An antibody aimed at this site on the DUF6916 domain-containing protein from Hahella faced a mixed surface. Its strands displayed greasy side chains next to glutamates and serines, so a binder had to cover the nonpolar parts without leaving the polar ones short of partners.

The target: MFTHDQFQSNQDKTFYATYDSSQPPLELTLVEVSDKKELGGGFESFSVIFKAGKDKGLMPQQTCAVKNDNCGAHDIFIVPVAEKDDCYLYESVFSYKVGN

The starting antibody Fv: VH: EVTLKESGPALVKPTQTLTLTCTFSGFSLSNLSVGVGWIRQPPGKALEWLANIDHNDKKQYNPSLKNRLTISKDTSKNQVVLTMTNMDPVDTATYYCARVKFTYYDVWGQGTMVTVSS VL: DIQMTQSPSSLSASVGDRVTITCLASEDILRILAWYQQKPGKAPKLLIFAARLLQSGVPSRFSGSGSGTDYTLTISSLQPEDFATYYCQQSFLYRYTFGGGTKVEIK

This is the structural model for those sequences.
């Protein structure tokens, strides 16, 4: 699992998403890391926003293999949330138990 | 400006097949980021999803109704068609078509009331 | 299928009140949730998508929050034009389920 610290340390860096093994990875730029929020029961949550160019079209919501040179590779669920003039924005939400 | 309009019969007899057409303007289903869906609402009741279709002709159906529903598109005419078989009085509702963007319905037609009775 | 339980089914409030409407999903929907406003005889209107993002043209008094299974629509200061029925809708994995609706009435 990517950690909050790993994302914070890699703001504005490139992550690579593979969701179709026949295609090159989609380049995601990390543009936002939320603060942590308590959910109760010892659980925390945070989210991140990525942006990607429109040249490969809109990626539908799905689990992708995501890699960053500094953070390694993990499967994360990615959801499109906005369209801008030159890019799409995507969100990933993370929920986990603290202190185990 | 994006608009959608539903057309079809206002009255259908039990067991008949309902065919509804959504005619839209201001966008095209050749656009990779959008689709069209159908939602219904019985009088005084909650919204119920029926079906969606996207630019790639990918289709999603409400699983409780999937054996009765068919959705299709004609991209050159800016139309989406919904067919619902074996109509029953409980299917009496306002039927809406709406544009799908990121799985959300951002623009809706005005709706068309369909009554199913003898 | 994912069940959406919306509460309350109705409420009465005055202009200026803070109004909170809740949707509970039967499983984690990862914030893939929208809120719609519907006035009598009209089609629904999208207010909030992705649980927290405001649709263009929607007043900033509307806000959405939540994650996991618990989601909330808040109207910070109710206005006369806000008396309507509100619906939540999840679309996780392209399966669409609406909540039962919350009717907001003038007190």
């Amino acid at each position: 699992m990517f950690t909050h610290d790993q994302f914070q340390s890699n703001q504005d860096k490139t992550f690579y998403a593979t969701y179709d093994s026949s295609q090159p990875p989609l380049e995601l730029t990390l543009v936002e890391v939320s603060d942590k929020k308590e959910l109760g029961g010892g659980f925390e949550s945070f989210s991140v926003i990525f942006k990607a160019g429109k040249d490969k079209g809109l990626m539908p919501q799905q689990t992708c293999a995501v890699k960053n040179d500094n953070c390694g590779a993990h499967d994360i669920f990615i959801v499109p949330v906005a369209e801008k003039d030159d890019c799409y924005l995507y969100e990933s939400v993370f929920s986990y138990k603290v202190g185990n | 400006e994006v608009t959608l309009k539903e057309s079809g019969p206002a009255l259908v007899k039990p067991t008949q097949t309902l065919t509804l057409t959504c005619t839209f303007s201001g966008f095209s289903l050749s656009n990779l980021s959008v689709g069209v869906g159908w939602i219904r609402q019985p009088p005084g009741k909650a919204l119920e999803w029926l079906a969606n279709i996207d630019h790639n002709d990918k289709k999603q159906y409400n699983p409780s109704l999937k054996n009765r529903l068919t959705i299709s598109k004609d991209t050159s005419k800016n139309q989406v068609v919904l067919t619902m078989t074996n109509m029953d009085p409980v299917d009496t509702a306002t039927y809406y078509c709406a544009r799908v963007k990121f799985t959300y319905y951002d623009v809706w037609g005005q709706g068309t009331m369909v009554t199913v009775s003898s | 299928d994912i069940q959406m339980t919306q509460s309350p089914s109705s409420l009465s409030a005055s202009v200026g009140d803070r109004v909170t409407i809740t949707c509970l999903a039967s499983e984690d929907i990862l914030r893939i949730l929208a809120w719609y406003q519907q006035k009598p005889g009209k089609a629904p209107k999208l207010l909030i998508f992705a649980a927290r993002l405001l649709q263009s043209g929607v007043p900033s008094r509307f806000s959405g929050s939540g994650s996991g299974t618990d989601y909330t629509l808040t109207i910070s200061s109710l206005q006369p034009e806000d008396f309507a029925t509100y619906y939540c809708q999840q679309s996780f994995l392209y399966r669409y389920t609406f909540g039962g609706g919350t009717k907001v009435e003038i007190k």

Binder residues carry H: for the heavy chain or L: for the light chain, target residues have no prefix, and numbering is sequential along each chain. All structures and outcomes here were computed, not measured. Each design was made from the best one so far, the incumbent, and compared with it.

The first design, H:F102W, enlarged a CDR-H3 phenylalanine that nestled among L58, P80, V81, A82, E83 and Y88. Per the model, binding moved sharply downward. The variant could not be placed reliably on the target, so the idea that tryptophan was too bulky remained an inference.

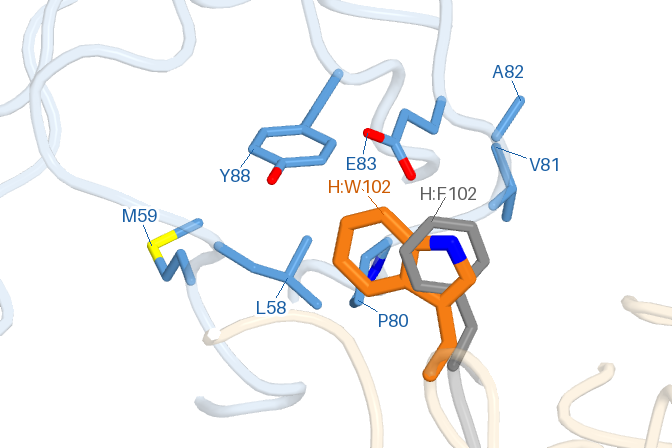
H:F102W laid onto the earlier design's pose, with the old side chain in gray, the new one in orange and target residues, including L58, V81 and Y88, in blue. Dashes in these pictures mark polar contacts in a single prediction; the text goes by what most predictions agree on, which may be fewer bonds.

H:F102V swapped the same ring, with its contacts to L58, P80 through E83 and Y88, for a small branched side chain. The predicted effect on binding was a large reduction. Again no trustworthy pose emerged, but valine was plausibly too short to span the patch.

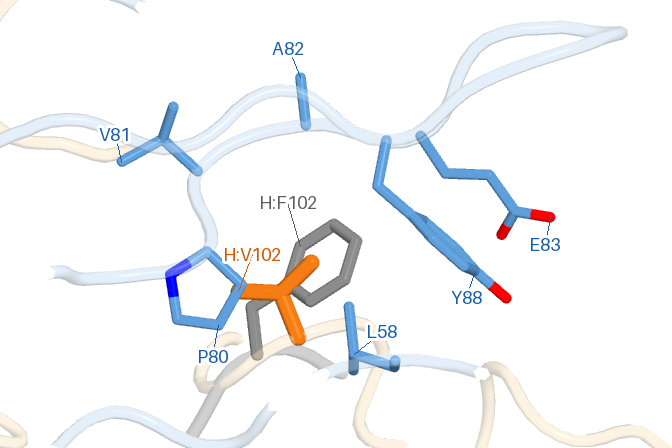
H:F102V beside target L58, P80 through E83 and Y88.

In CDR-L3, L:S91Q lengthened a serine that made a backbone hydrogen bond to Q61. After this mutation, the antibody was expected to bind more loosely. Its position on the target was uncertain. A backbone bond gains nothing directly from a longer side chain, and glutamine may have crowded the loop.

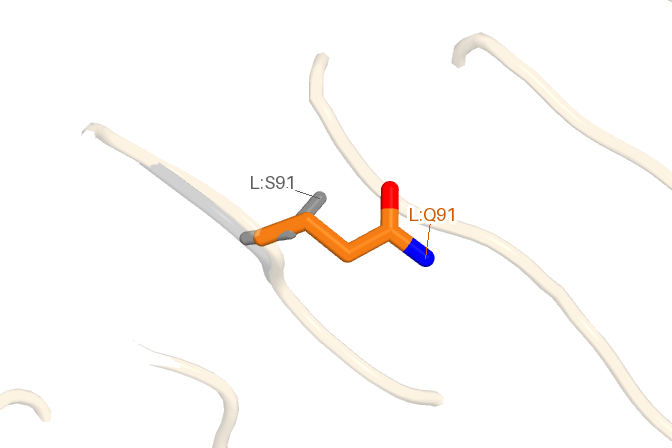
L:S91Q, with no target residue close enough to draw.

L:L30F put an aromatic ring in place of a CDR-L1 leucine that leaned on F77. This variant was a stronger predicted binder and became the incumbent. The phenylalanine still met F77, so the gain probably came from a better fit to the same partner, with one ring against another.

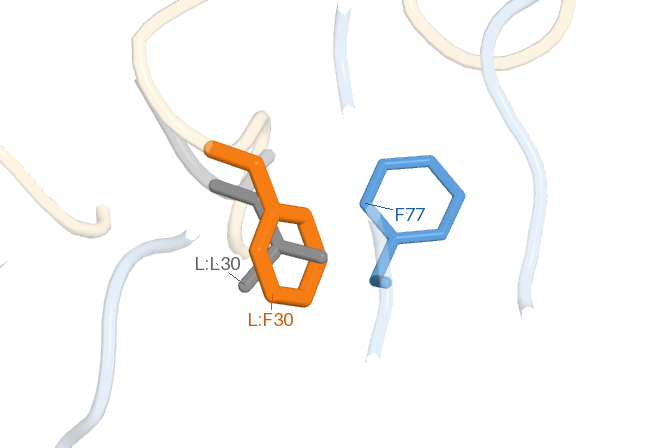
L:L30F beside target F77.

With L:F30 in place, L:I32L moved the branch point of a CDR-L1 side chain that touched F77 and V79. The model counted it a regression from the incumbent. Leucine kept both partners and H:S33 gained contact with Y88, but L:L93 lost F77. Even an isomer, it seemed, could unsettle the packing around that ring.

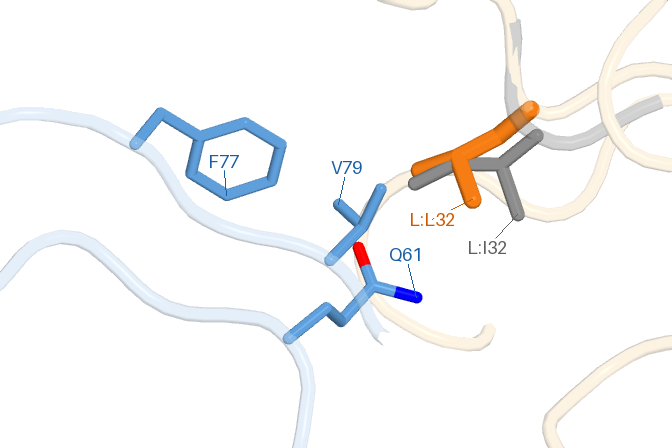
L:I32L with target Q61, F77 and V79.

L:Y94Q replaced a CDR-L3 tyrosine that lay against Q61 and hydrogen-bonded to its backbone. Modelled binding fell far below the incumbent's. Glutamine still rested on Q61, but the hydrogen bond was gone, suggesting that a flexible polar side chain could not reproduce the tyrosine's geometry.

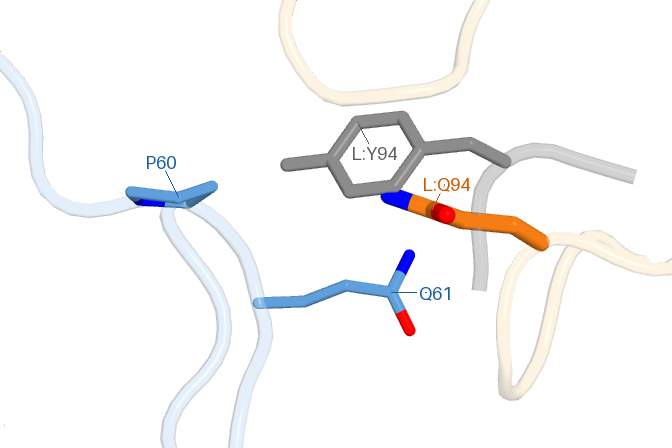
L:Y94Q beside target P60 and Q61.

H:F102W was then tried on the incumbent carrying L:F30, where the heavy-chain ring still touched L58, P80 through E83 and Y88. The computed effect was a large reduction in binding. This time there was a pose to inspect: tryptophan held L58, P80, V81 and A82, but not E83 or Y88. The bond from H:S33 to E83 and the contact of L:A50 with V81 also disappeared, as though the larger ring had displaced its surroundings.

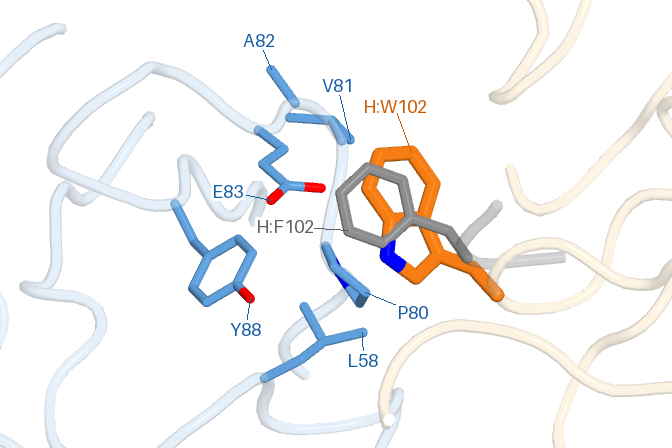
H:F102W among target L58, P80 through E83 and Y88.

L:F49W enlarged a framework phenylalanine that only grazed V81. The resulting antibody was predicted to bind more loosely. Tryptophan did settle against both V81 and A82, so the contacts did not explain the loss. Touching more of the target was not enough.

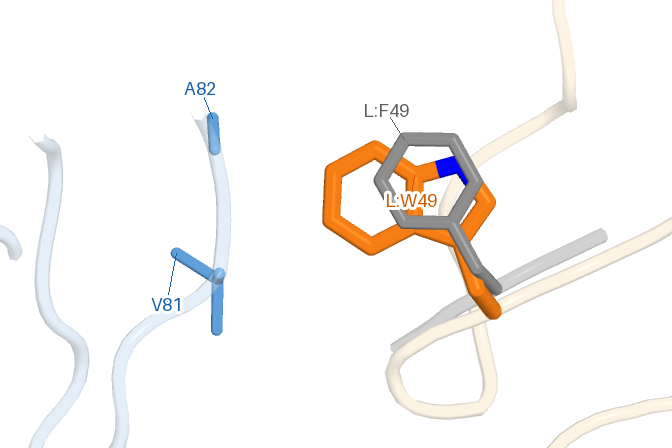
L:F49W beside target V81 and A82.

In CDR-L1, L:R31H replaced an arginine that hydrogen-bonded to S47, formed a salt bridge with E91 and touched V93. The variant was a stronger binder in the model, and the mutation was carried forward. Histidine gave up S47 and the salt bridge, but hydrogen-bonded to E91 and lay against both E91 and V93. Elsewhere, H:L32 reached G57 and L:S67 bonded to S45. The compact ring may have let the two surfaces sit closer together.

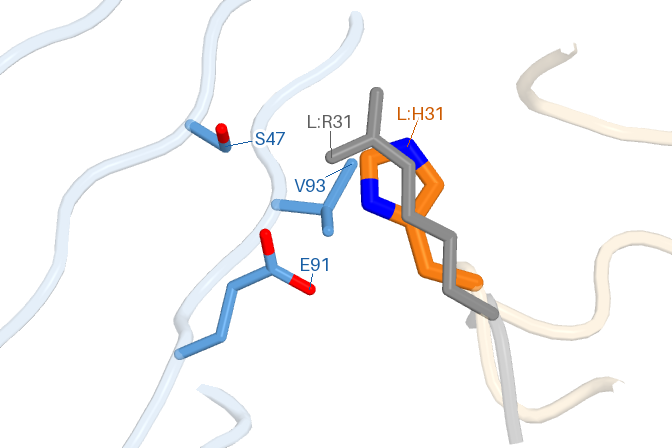
L:R31H with target S47, E91 and V93.

L:S91G removed the side chain of the serine that made a backbone hydrogen bond to Q61. It registered as a predicted improvement and took over as the incumbent. The backbone bond survived, and H:K101 gained packing against E83. Together with the glutamine result, this suggested a position short of room, or one that benefited from glycine's backbone freedom.

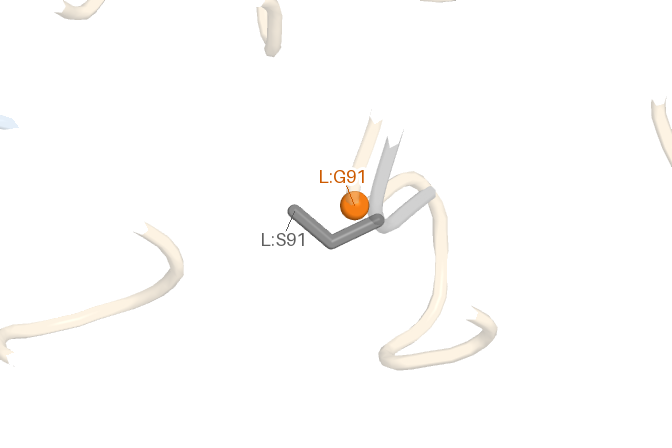
L:S91G, with no target residue near enough to appear.

L:Y94T put a short hydroxyl-bearing residue in place of the tyrosine that touched Q61 and bonded to its backbone. Per the model, binding dropped steeply. Threonine made no hydrogen bond to Q61 and only brushed it. A hydroxyl apparently did little here without the reach and surface of the ring.

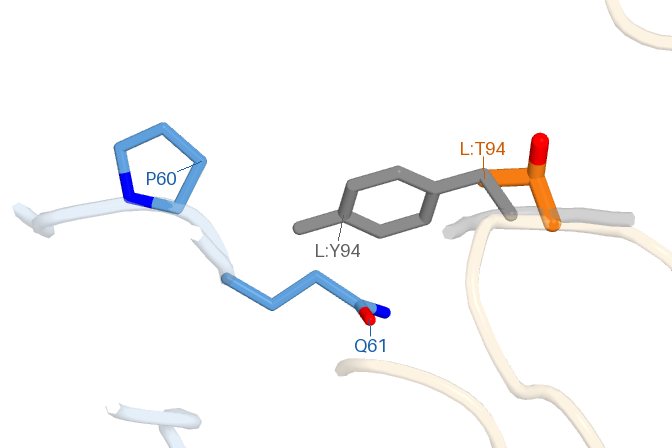
L:Y94T beside target P60 and Q61.

L:F92V shrank a CDR-L3 phenylalanine that rested on F77. The predicted effect was about neutral, and the incumbent stayed. Valine lost F77 and made only a glancing contact with Q61. Perhaps L:F30, L:I32 and L:L93 already covered F77 well enough.

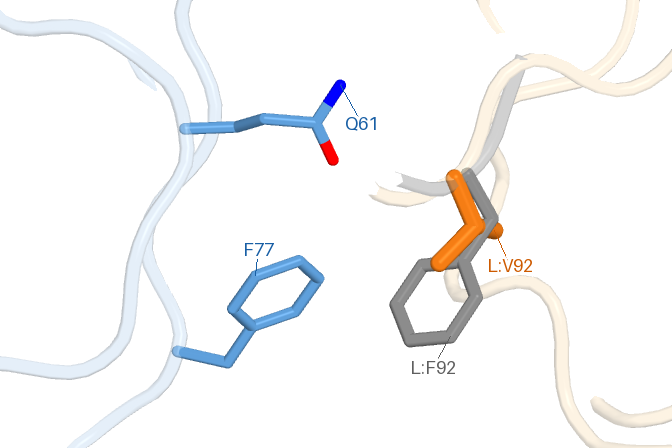
L:F92V with target Q61 and F77.

Back in CDR-H3, H:Y104L changed a tyrosine that just skimmed V81. After the mutation, the antibody was expected to bind less tightly. Leucine had no persistent contact with the target. So faint a lost contact explained little, though the tyrosine may have helped to support its own loop.

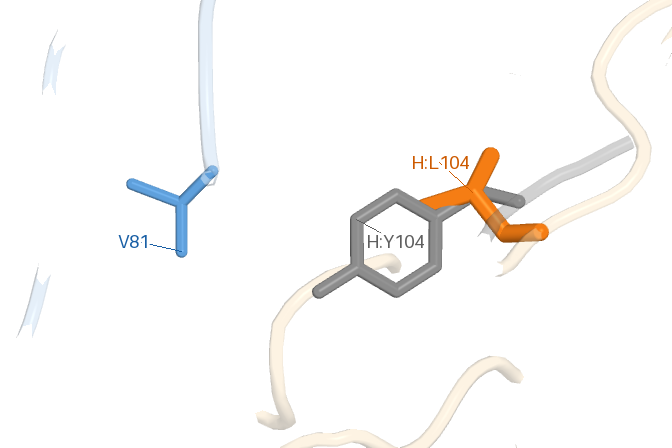
H:Y104L beside target V81.

L:G91Y placed a large aromatic side chain where glycine made the backbone bond to Q61. This variant was a far weaker predicted binder than the incumbent. Tyrosine lost the bond and scarcely met Q61, and although L:L53 gained contact with V81, L:F30 came away from F77. The added bulk probably shifted how the light chain sat.

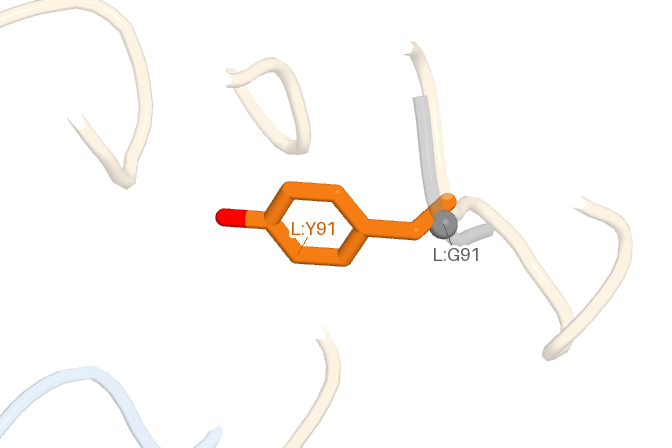
L:G91Y, with no target residue within drawing distance.

L:G91N gave that same glycine position, backbone-bonded to Q61, a small polar side chain. The calculation showed a large regression. The bond to Q61 remained, but H:S33 lost its bond to E83. Keeping the local contact was evidently insufficient, which again pointed to a constraint on space or loop shape.

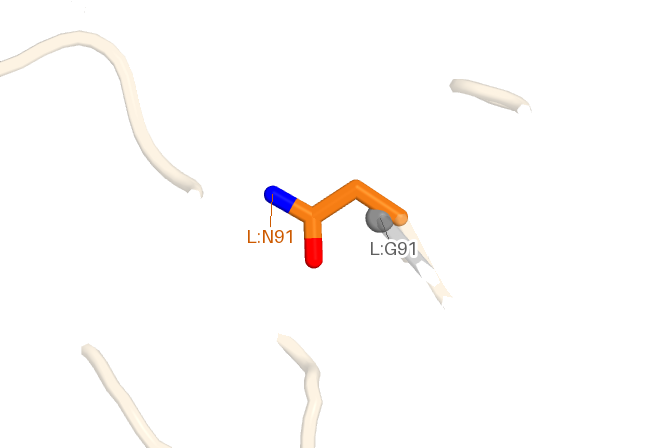
L:G91N, with no target residue close enough to show.

H:F102Y added a hydroxyl to the ring that now touched L58 and P80 through E83. Modelled binding moved a long way downward. Tyrosine kept L58, P80, V81 and A82, and traded packing on E83 for a hydrogen bond to its backbone. Meanwhile H:K101 lost both its packing and its salt bridge with E83, and L:R52 lost its salt bridge with E32. Accommodating the hydroxyl seemed to cost more than the new bond returned.

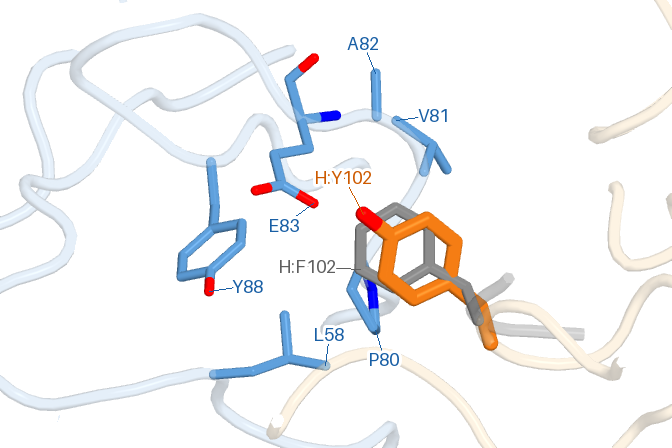
H:F102Y among target L58, P80 through E83 and Y88.

The best design overall combined L:L30F, L:R31H and L:S91G. It was predicted to bind far better than the start, and its interface was modelled with confidence.

Its sequence: VH: EVTLKESGPALVKPTQTLTLTCTFSGFSLSNLSVGVGWIRQPPGKALEWLANIDHNDKKQYNPSLKNRLTISKDTSKNQVVLTMTNMDPVDTATYYCARVKFTYYDVWGQGTMVTVSS VL: DIQMTQSPSSLSASVGDRVTITCLASEDIFHILAWYQQKPGKAPKLLIFAARLLQSGVPSRFSGSGSGTDYTLTISSLQPEDFATYYCQQGFLYRYTFGGGTKVEIK

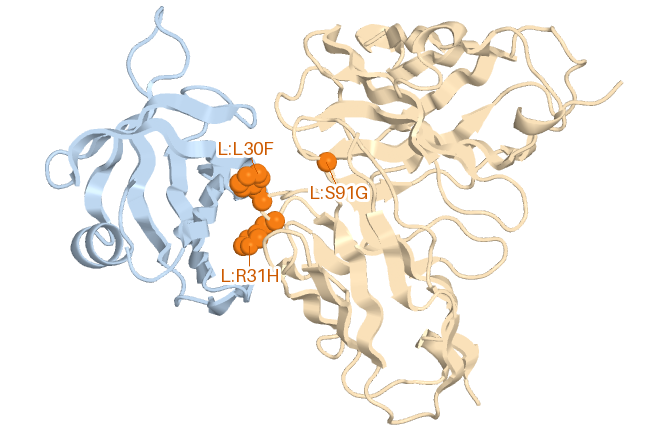
The whole final complex, with the target in pale blue, the binder in pale orange and the side chains that differ from the start as orange spheres.

For this target, the predictions favored a close fit on two nonpolar patches. The one formed by L58 and P80 through A82 wanted phenylalanine at H:102, where valine, tryptophan and tyrosine all fared far worse. The one around F77 preferred phenylalanine at L:30 and isoleucine at L:32, with L:L93 alongside, while L:92 tolerated valine.

At Q61, the predictions favored tyrosine at L:94, which supplied both packing and a hydrogen bond, and glycine at L:91. Near E91 and V93, a compact histidine at L:31 beat arginine. The best design also met the glutamates with salt bridges, from H:K101 to E83 and from L:R52 to E32 and E91, though neither binder position was varied.

The changes to avoid, by these predictions, were adding bulk at L:91 or L:49, removing the tyrosine ring at L:94 or H:104, and accepting one new contact at the price of several elsewhere in the interface.